Fitting a minibinder to a prolyl isomerase

A phenylalanine on a loop, with a proline beside it, marks one edge of this site on peptidyl-prolyl cis-trans isomerase. Nearby lie an aspartate, an arginine and a hydrophobic patch containing a tryptophan.

The target sequence: MALEITEHHTPTDGAEAKNGDTVSVHYTGTLTDGTVFDSSAGRQPISFTLGAGQVIKGWDQGLLGMRIGGKRTLTIGHELAYGEAGFPGAIPPRATLIFDVELVGIN

The starting 92-residue minibinder: EKLKKLRKRLEKAKKFFEKLKKSKDKDIAKMAEKLLEVIEVVEKKEKKGKVKLEIFEETVDAIDAIVEFFESGEKGYVQEYRLLENFLKIIQ

A model of the two together, with the target as the first chain:
């Protein structure tokens, strides 16, 4: 499965994130062995335009429909992440990535 | 020899981002500017002998990977910049 989404908190009020929105996300990303390769903990959230390819495909797909305060775990196969190559110094080849994400801003 | 090749690769990447800075896509142009700033920091530290060769090589490899993503039309550069930034905190 290239993308698995687990909902942890699903607010019922507010706008849903959609393609074209600028969103802000807090996250912690881990490899399947538990290694944290990146986290926004203690830092500003990451901001980007959703659906524009500014982030890996698993994020563009997995963040759709979230409302502010929402929390998901995204398990992302390498085809929707960094693929066969990985990213030097951080992401091994063919890595499955696990992100705990919280949407904290839209626009 | 190895160092000389790494410096050439970094200069090629620098030229790529200097062109990319002129992109009509404001977000891409801004990212190119950020990557040029990173390259300047890396060049300064390497010139002063403050970066181990293996770390410099990994940094150049990461920068080249970002160039490849832009060239292939794949986009993920916001997260890639973040990963490179995290790596650079190690080499301070």
């Amino acid at each position: 499965m290239a993308l698995e989404i687990t909902e942890h908190h699903t607010p019922t009020d507010g706008a849903e994130a959609k393609n074209g929105d600028t969103v802000s996300v807090h996250y912690t990303g881990t490899l399947t062995d538990g290694t944290v390769f990146d986290s926004s903990a203690g830092r500003q959230p990451i901001s980007f335009t959703l659906g524009a390819g500014q982030v890996i495909k698993g994020w563009d797909q997995g963040l759709l429909g979230m409302r502010i305060g929402g929390k998901r775990t995204l398990t992302i196969g390498h085809e929707l992440a960094y693929g066969e190559a990985g990213f030097p110094g951080a992401i091994p080849p063919r890595a499955t990535l696990i992100f705990d994400v919280e949407l904290v801003g839209i626009n | 020899e190895k160092l000389k090749k790494l410096r050439k690769r970094l200069e090629k990447a620098k030229k790529f981002f200097e062109k990319l800075k002129k992109s009509k896509d404001k977000d891409i142009a801004k990212m190119a500017e950020k990557l040029l700033e990173v390259i300047e920091v890396v060049e300064k530290k390497e010139k002063k002998g403050k970066v181990k060769l293996e770390i410099f090589e990994e940094t150049v490899d990461a920068i080249d990977a970002i160039v490849e993503f832009f060239e292939s039309g794949e986009k993920g550069y916001v997260q890639e910049y973040r990963l490179l930034e995290n790596f650079l905190k190690i080499i301070q």

The binder met the target mainly through helices 3 and 4 and their connecting loop. Each variant added mutations to the current lead, the best binder so far. Every structure and binding effect here is a model's prediction, presumably a sensible guess, and none was measured.

1. E58→I + F69→Y, both in helix 3, gave a predicted gain and became the current lead. The glutamate had only grazed the target's P88, whereas isoleucine rested against it, plausibly a better match for a nonpolar ring. The new tyrosine found no steady partner, though its share of the gain could not be separated.

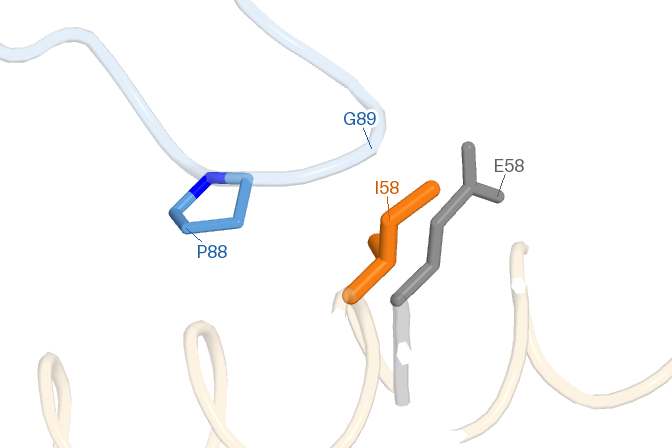
E58→I beside target P88 and G89, with the old side chain gray, the new one orange and target residues blue. The close-ups each come from a single predicted structure, whose polar contacts are dashed; the text goes by what most predictions agree on, which may be fewer bonds.

2. K75→T + L83→P was expected to reduce affinity sharply, and the binder could no longer be placed reliably. Its K75 had made backbone hydrogen bonds with target G53, Q54 and V55, while its L83 had nestled among target D38, Y82, F87, A90 and I91. Proline probably gave up that packing and distorted helix 4.

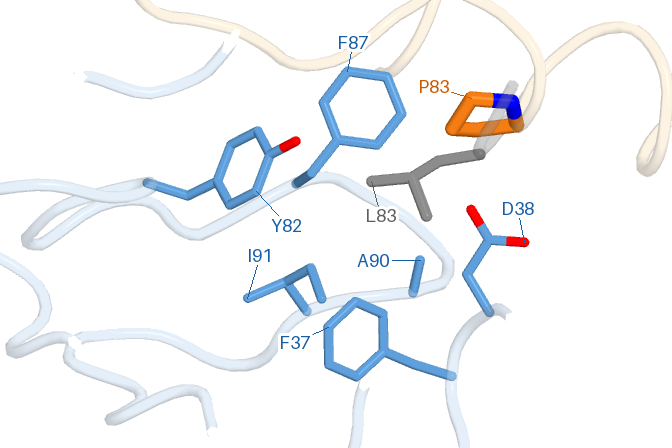
L83→P overlaid on the earlier pose, among target Y82, F87, A90 and I91.

3. Y77→H + V78→M, at the start of helix 4, brought a predicted loss. Histidine still touched the target's Q54 but lacked the tyrosine's hydrogen bonds to it. Methionine kept a backbone bond there while losing valine's packing against target I46 and Q54. Either change could have loosened this end of the helix.

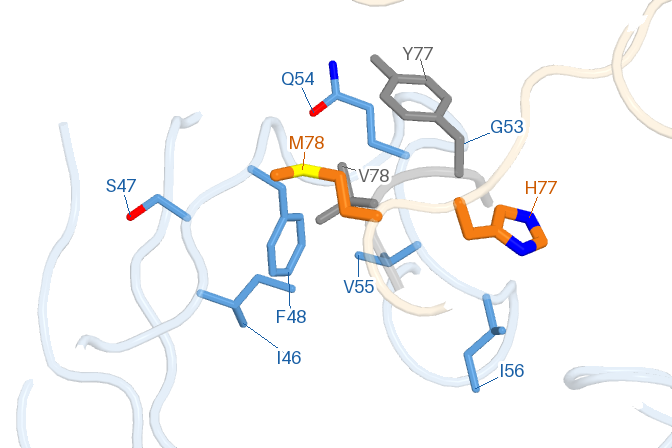
Y77→H and V78→M near target I46, Q54, V55 and I56.

4. K75→I + G76→K + Q79→N produced a large predicted loss. The binder's loop gave up its backbone bonds to target G53 through V55, although the new lysine reached target V55, I56 and Y82. Asparagine kept glutamine's bond to the target's I56 backbone but, being one carbon shorter, apparently fell short of target W59.

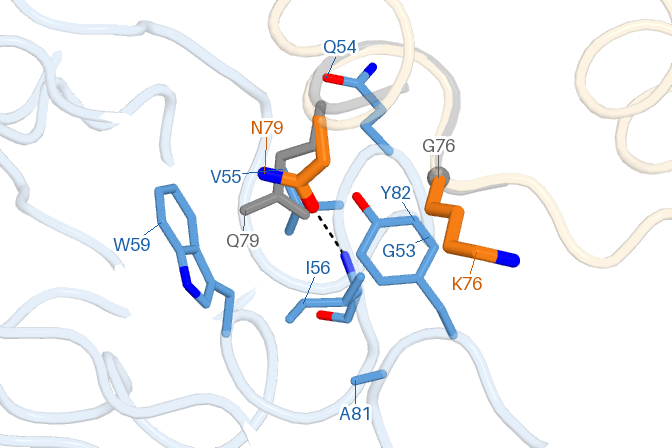
Q79→N and G76→K with target G53, V55, I56 and W59.

5. With A65→G + F87→A + K89→I, the predicted loss was severe, and no dependable pose emerged. The binder's A65 had touched target F87, and the binder's own F87 had touched target G89. Smaller side chains and a helix-weakening glycine may have outweighed any benefit of removing a positive charge near target R43.

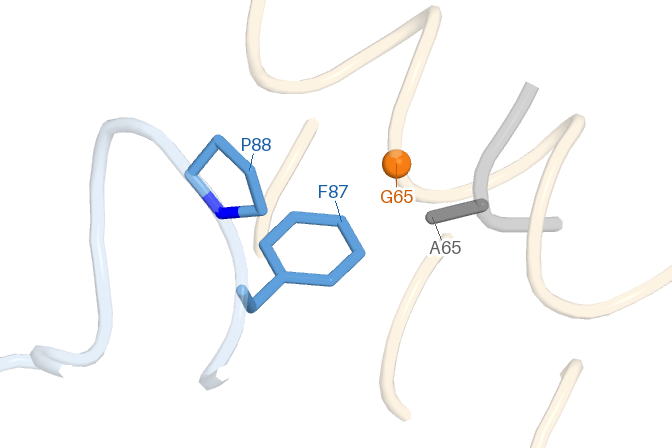
A65→G beside target F87 and P88.

6. D61→S + F87→T left predicted affinity essentially unchanged and was not kept. Serine lay against the target's P88 as aspartate had, while threonine lost the contact with target G89. The binder's aromatic ring at 87 therefore seemed dispensable.

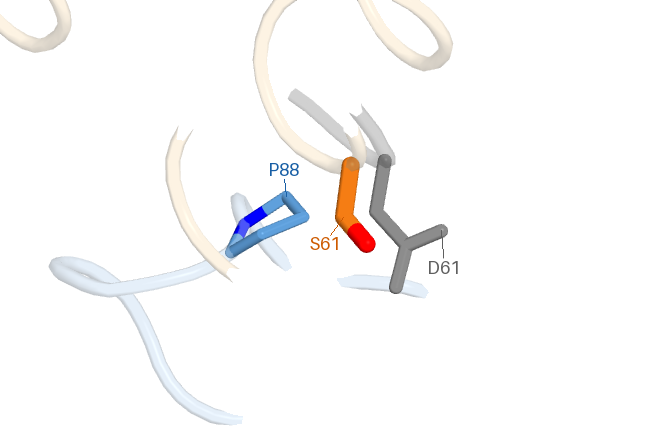
D61→S next to target P88.

7. I66→V + V78→N + R82→Y was expected to reduce affinity greatly, leaving the binding mode uncertain. The binder's R82, in helix 4, had formed a salt bridge with target D38 and hydrogen bonds to target Y27 and the S39 backbone, a network tyrosine would struggle to reproduce. The other mutations altered side chains that had met target F87 and I46.

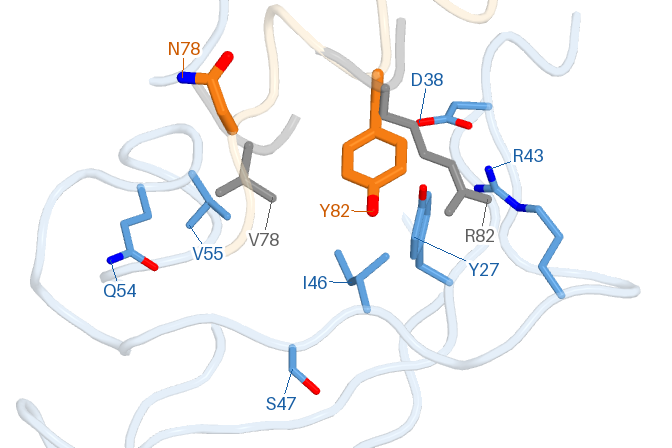
R82→Y and V78→N with target Y27, D38, R43 and I46.

8. E80→D + L84→E led to a large predicted loss, with no trustworthy placement. The binder's E80 had leaned on target F87, which its L84 barely reached. Aspartate is shorter and less comfortable in a helix, and swapping leucine for a charge may have further unsettled helix 4.

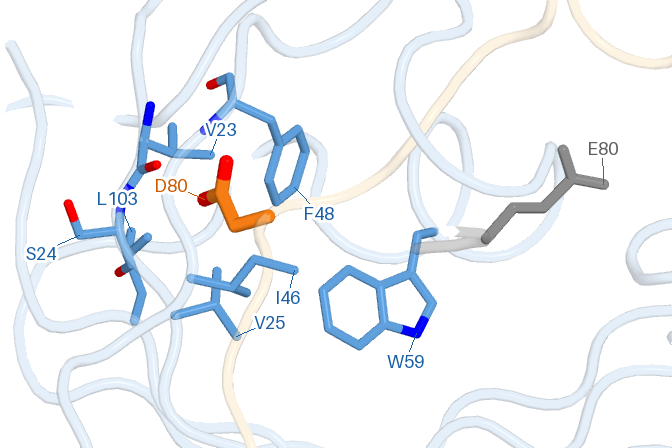
E80→D superimposed on the earlier pose, with target I46, F48 and W59 drawn.

9. For V78→I + R82→D, the result was a heavy predicted loss and an unresolved pose. Isoleucine was a modest enlargement beside target I46, but aspartate reversed the charge facing target D38. Trading a salt bridge for repulsion seemed the likelier cause.

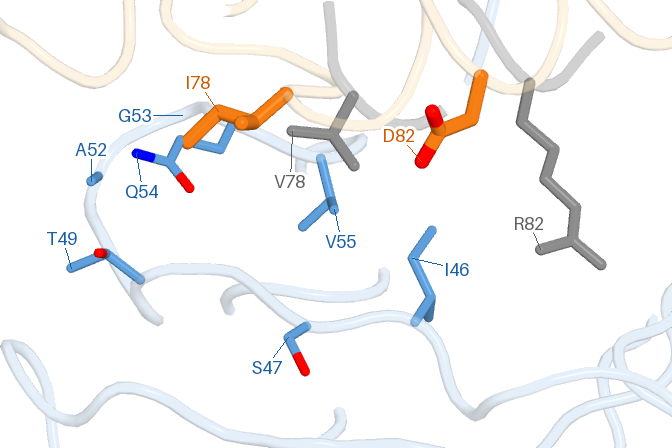
R82→D and V78→I laid onto the earlier pose, with target I46, Q54 and V55.

10. A65→T + G76→K + I90→K was expected to enhance affinity and became the current lead. The binder's K76 exchanged glycine's backbone bond to target G53 for packing against target I56. Threonine stayed on target F87, and binder position 90 remained without a steady partner. Elsewhere, binder V78 reached target F48 and binder E80 bonded to target Y82, perhaps offsetting lost hydrogen bonds to target Q54. G76→K alone thus seemed unlikely to explain variant 4.

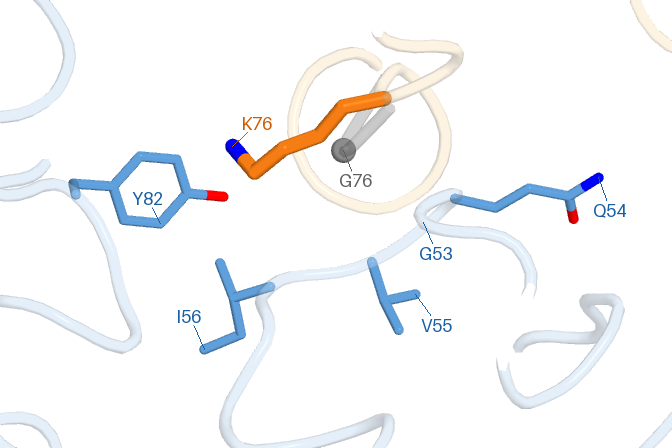
G76→K near target G53, I56 and Y82.

11. K76→F + R82→A caused a large predicted loss. Phenylalanine spread across target V55, I56 and Y82, but alanine could make neither the salt bridge to target D38 nor the hydrogen bond to target Y27. Extra loop packing apparently could not replace the arginine's network.

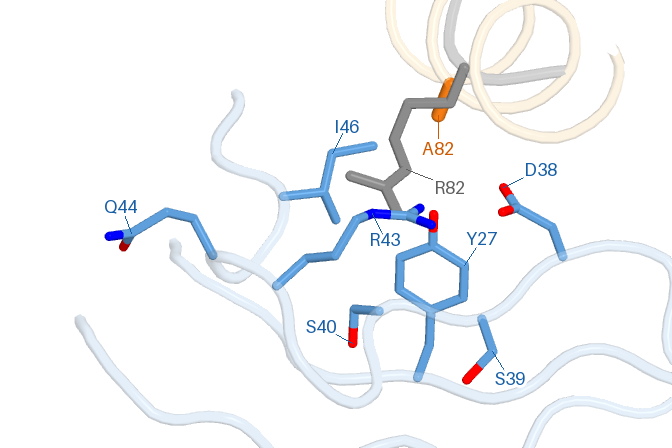
R82→A with target Y27, D38, R43 and I46.

12. Q79→W + R82→D + N86→Y was expected to reduce affinity substantially, and the pose shifted. Tryptophan reached target I46 and W59 but lost the bond to the target's I56 backbone. Aspartate paired with target R43 while sitting near the like-charged D38, and tyrosine abandoned asparagine's hydrogen bonds to both. The new contacts were probably poor substitutes for those polar links.

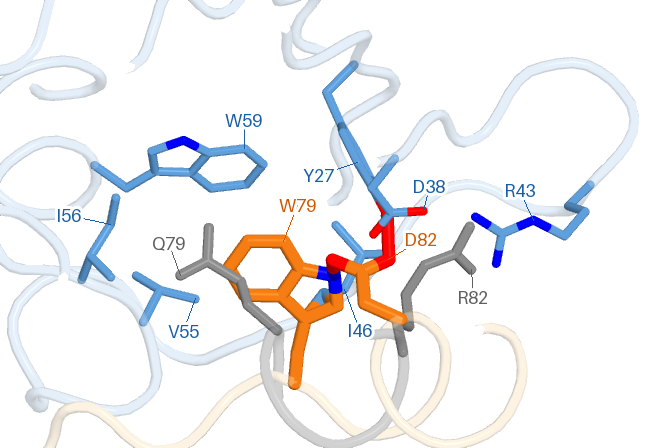
Q79→W and R82→D among target D38, R43, I56 and W59.

13. From Q79→V + E80→F + L83→Y came a steep predicted loss. Valine had no amide to offer the target's I56 backbone, and phenylalanine could not hydrogen-bond to target Y82. The new tyrosine lost leucine's contacts with target D38 and Y82, suggesting that a larger side chain fitted less well.

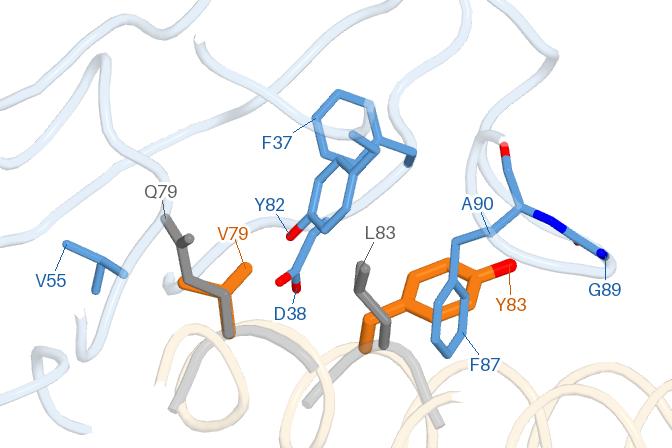
L83→Y and Q79→V with target F37, V55, Y82 and F87.

14. I66→M + L83→E was expected to reduce affinity markedly. Methionine preserved the contact with target F87. Glutamate, however, put a negative charge into a mostly hydrophobic pocket beside target D38, probably paying for both lost water and repulsion.

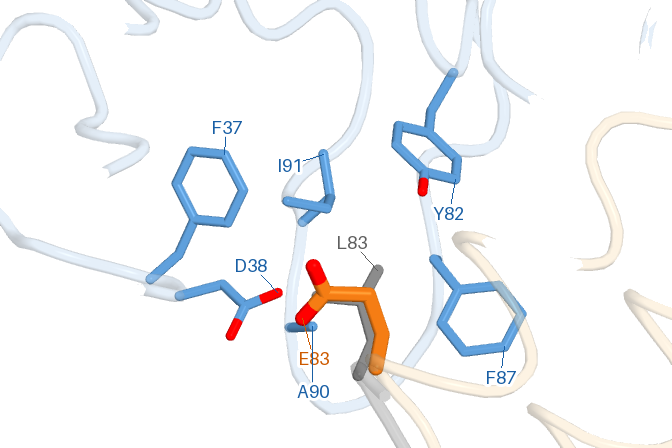
L83→E among target F37, D38, F87 and A90.

15. T65→D + Q79→I + K89→Q ended in a large predicted loss. Isoleucine touched target Y27, I46 and W59 but forfeited the hydrogen bond to the target's I56 backbone. Aspartate brought a charge against the target's nonpolar F87 and P88. Either cost may have exceeded the relief of removing lysine from beside target R43.

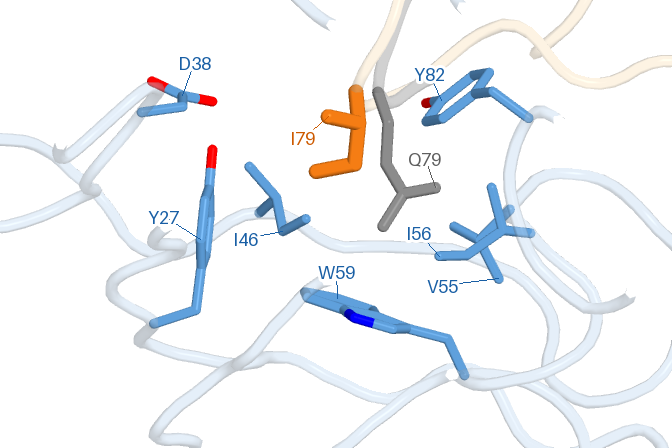
Q79→I with target Y27, I46, I56 and W59.

16. I66→A + N86→I also carried a large predicted loss. Alanine still touched target F87, with less surface to offer. The asparagine in helix 4 had hydrogen-bonded to target D38 and R43, whereas isoleucine merely rested against the aspartate, presumably leaving those charges less well satisfied.

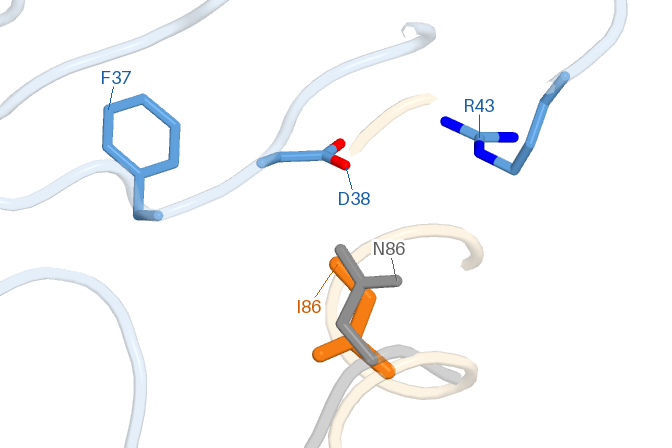
N86→I beside target F37, D38 and R43.

17. E80→R + L84→F was expected to reduce affinity strongly. Arginine stayed against target Y82 and F87 but lost glutamate's hydrogen bond, while phenylalanine made firmer contact with target F87. Crowding or the charge reversal may have mattered, but the contacts did not explain so large a drop.

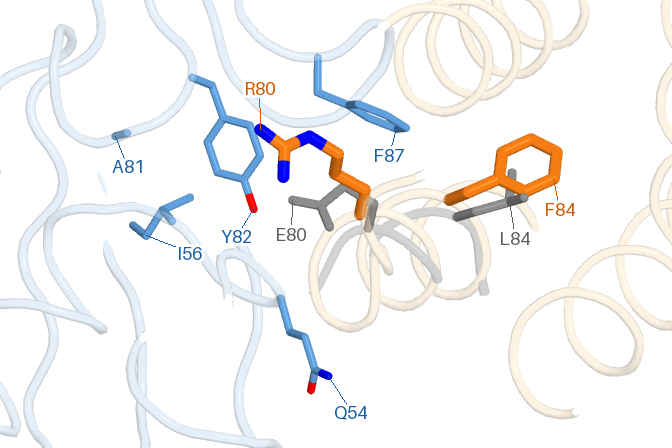
E80→R and L84→F near target Y82 and F87.

18. T65→I + V78→N made little predicted difference, so the current lead stood. Isoleucine touched target P88 as well as F87, while asparagine kept only target I46 among valine's partners. The effects may have cancelled, and V78→N now looked a less likely sole cause of the loss in variant 7.

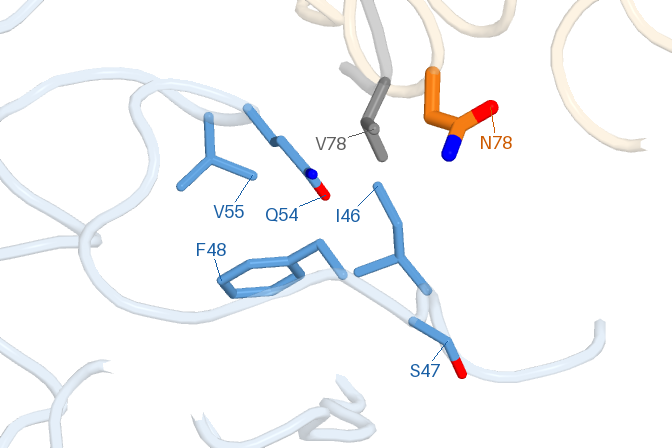
V78→N with target I46, F48, Q54 and V55.

19. K75→P + E80→A yielded a predicted gain and was kept. Proline hardly met the target but may have stiffened the binder's loop. Alanine gave up the hydrogen bond to target Y82 while staying on target F87. The binder's Y69 now lay against both rings, perhaps using space the glutamate had vacated, and its T65 reached target P88.

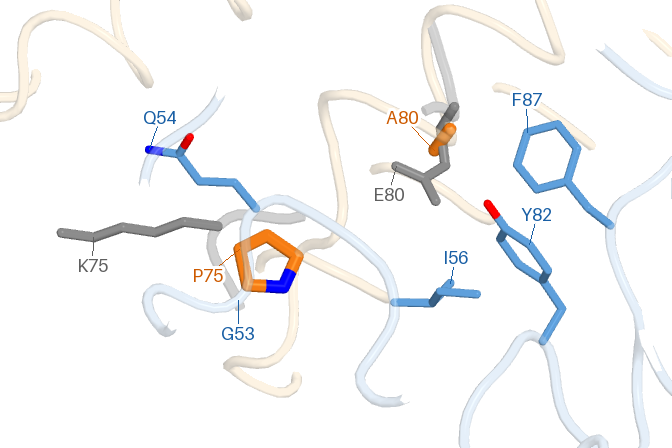
E80→A and K75→P with target G53, Y82 and F87.

Variant 19 was the best design overall, with a large predicted gain over the start. It carried E58→I + A65→T + F69→Y + K75→P + G76→K + E80→A + I90→K.

Its sequence: EKLKKLRKRLEKAKKFFEKLKKSKDKDIAKMAEKLLEVIEVVEKKEKKGKVKLEIFEITVDAIDTIVEYFESGEPKYVQAYRLLENFLKKIQ

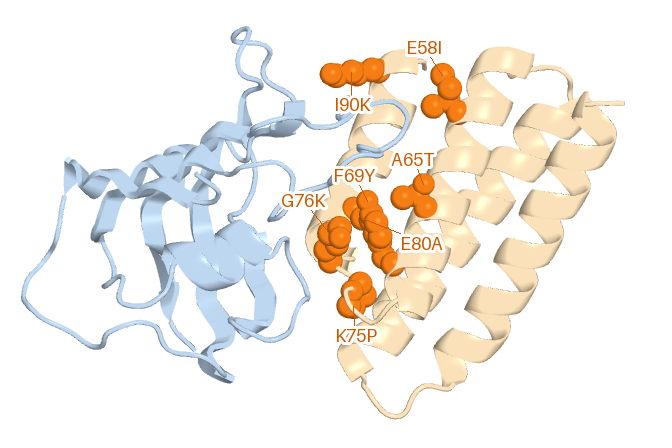
The final complex, with the target pale blue, the binder pale orange and side chains changed from the start as orange spheres.

The predictions favored a binder anchored by four residues of helix 4. Q79 supplied an amide that bonded to the target's I56 backbone while reaching its W59. R82 supplied a long, positive side chain for target D38 and Y27. L83 provided a medium-sized hydrophobic group among target F37, Y82, F87, A90 and I91, and N86 offered a small amide to target D38 and R43. Every variant that altered one of these four showed a large predicted loss, although always alongside other mutations.

Around that core, the predictions favored helix 3 side chains that covered target Y82, F87 and P88 with nonpolar surface, as binder I58, I66 and Y69 did. They also favored a small residue at binder position 80, together with a proline and lysine loop running beside target G53 through I56. Binder positions 61, 65, 78 and 87 tolerated some change. The changes to avoid, by these predictions, were acids facing target D38, proline or glycine within the contacting helices, bulky residues at binder position 80, and hydrophobic replacements for the three polar anchors.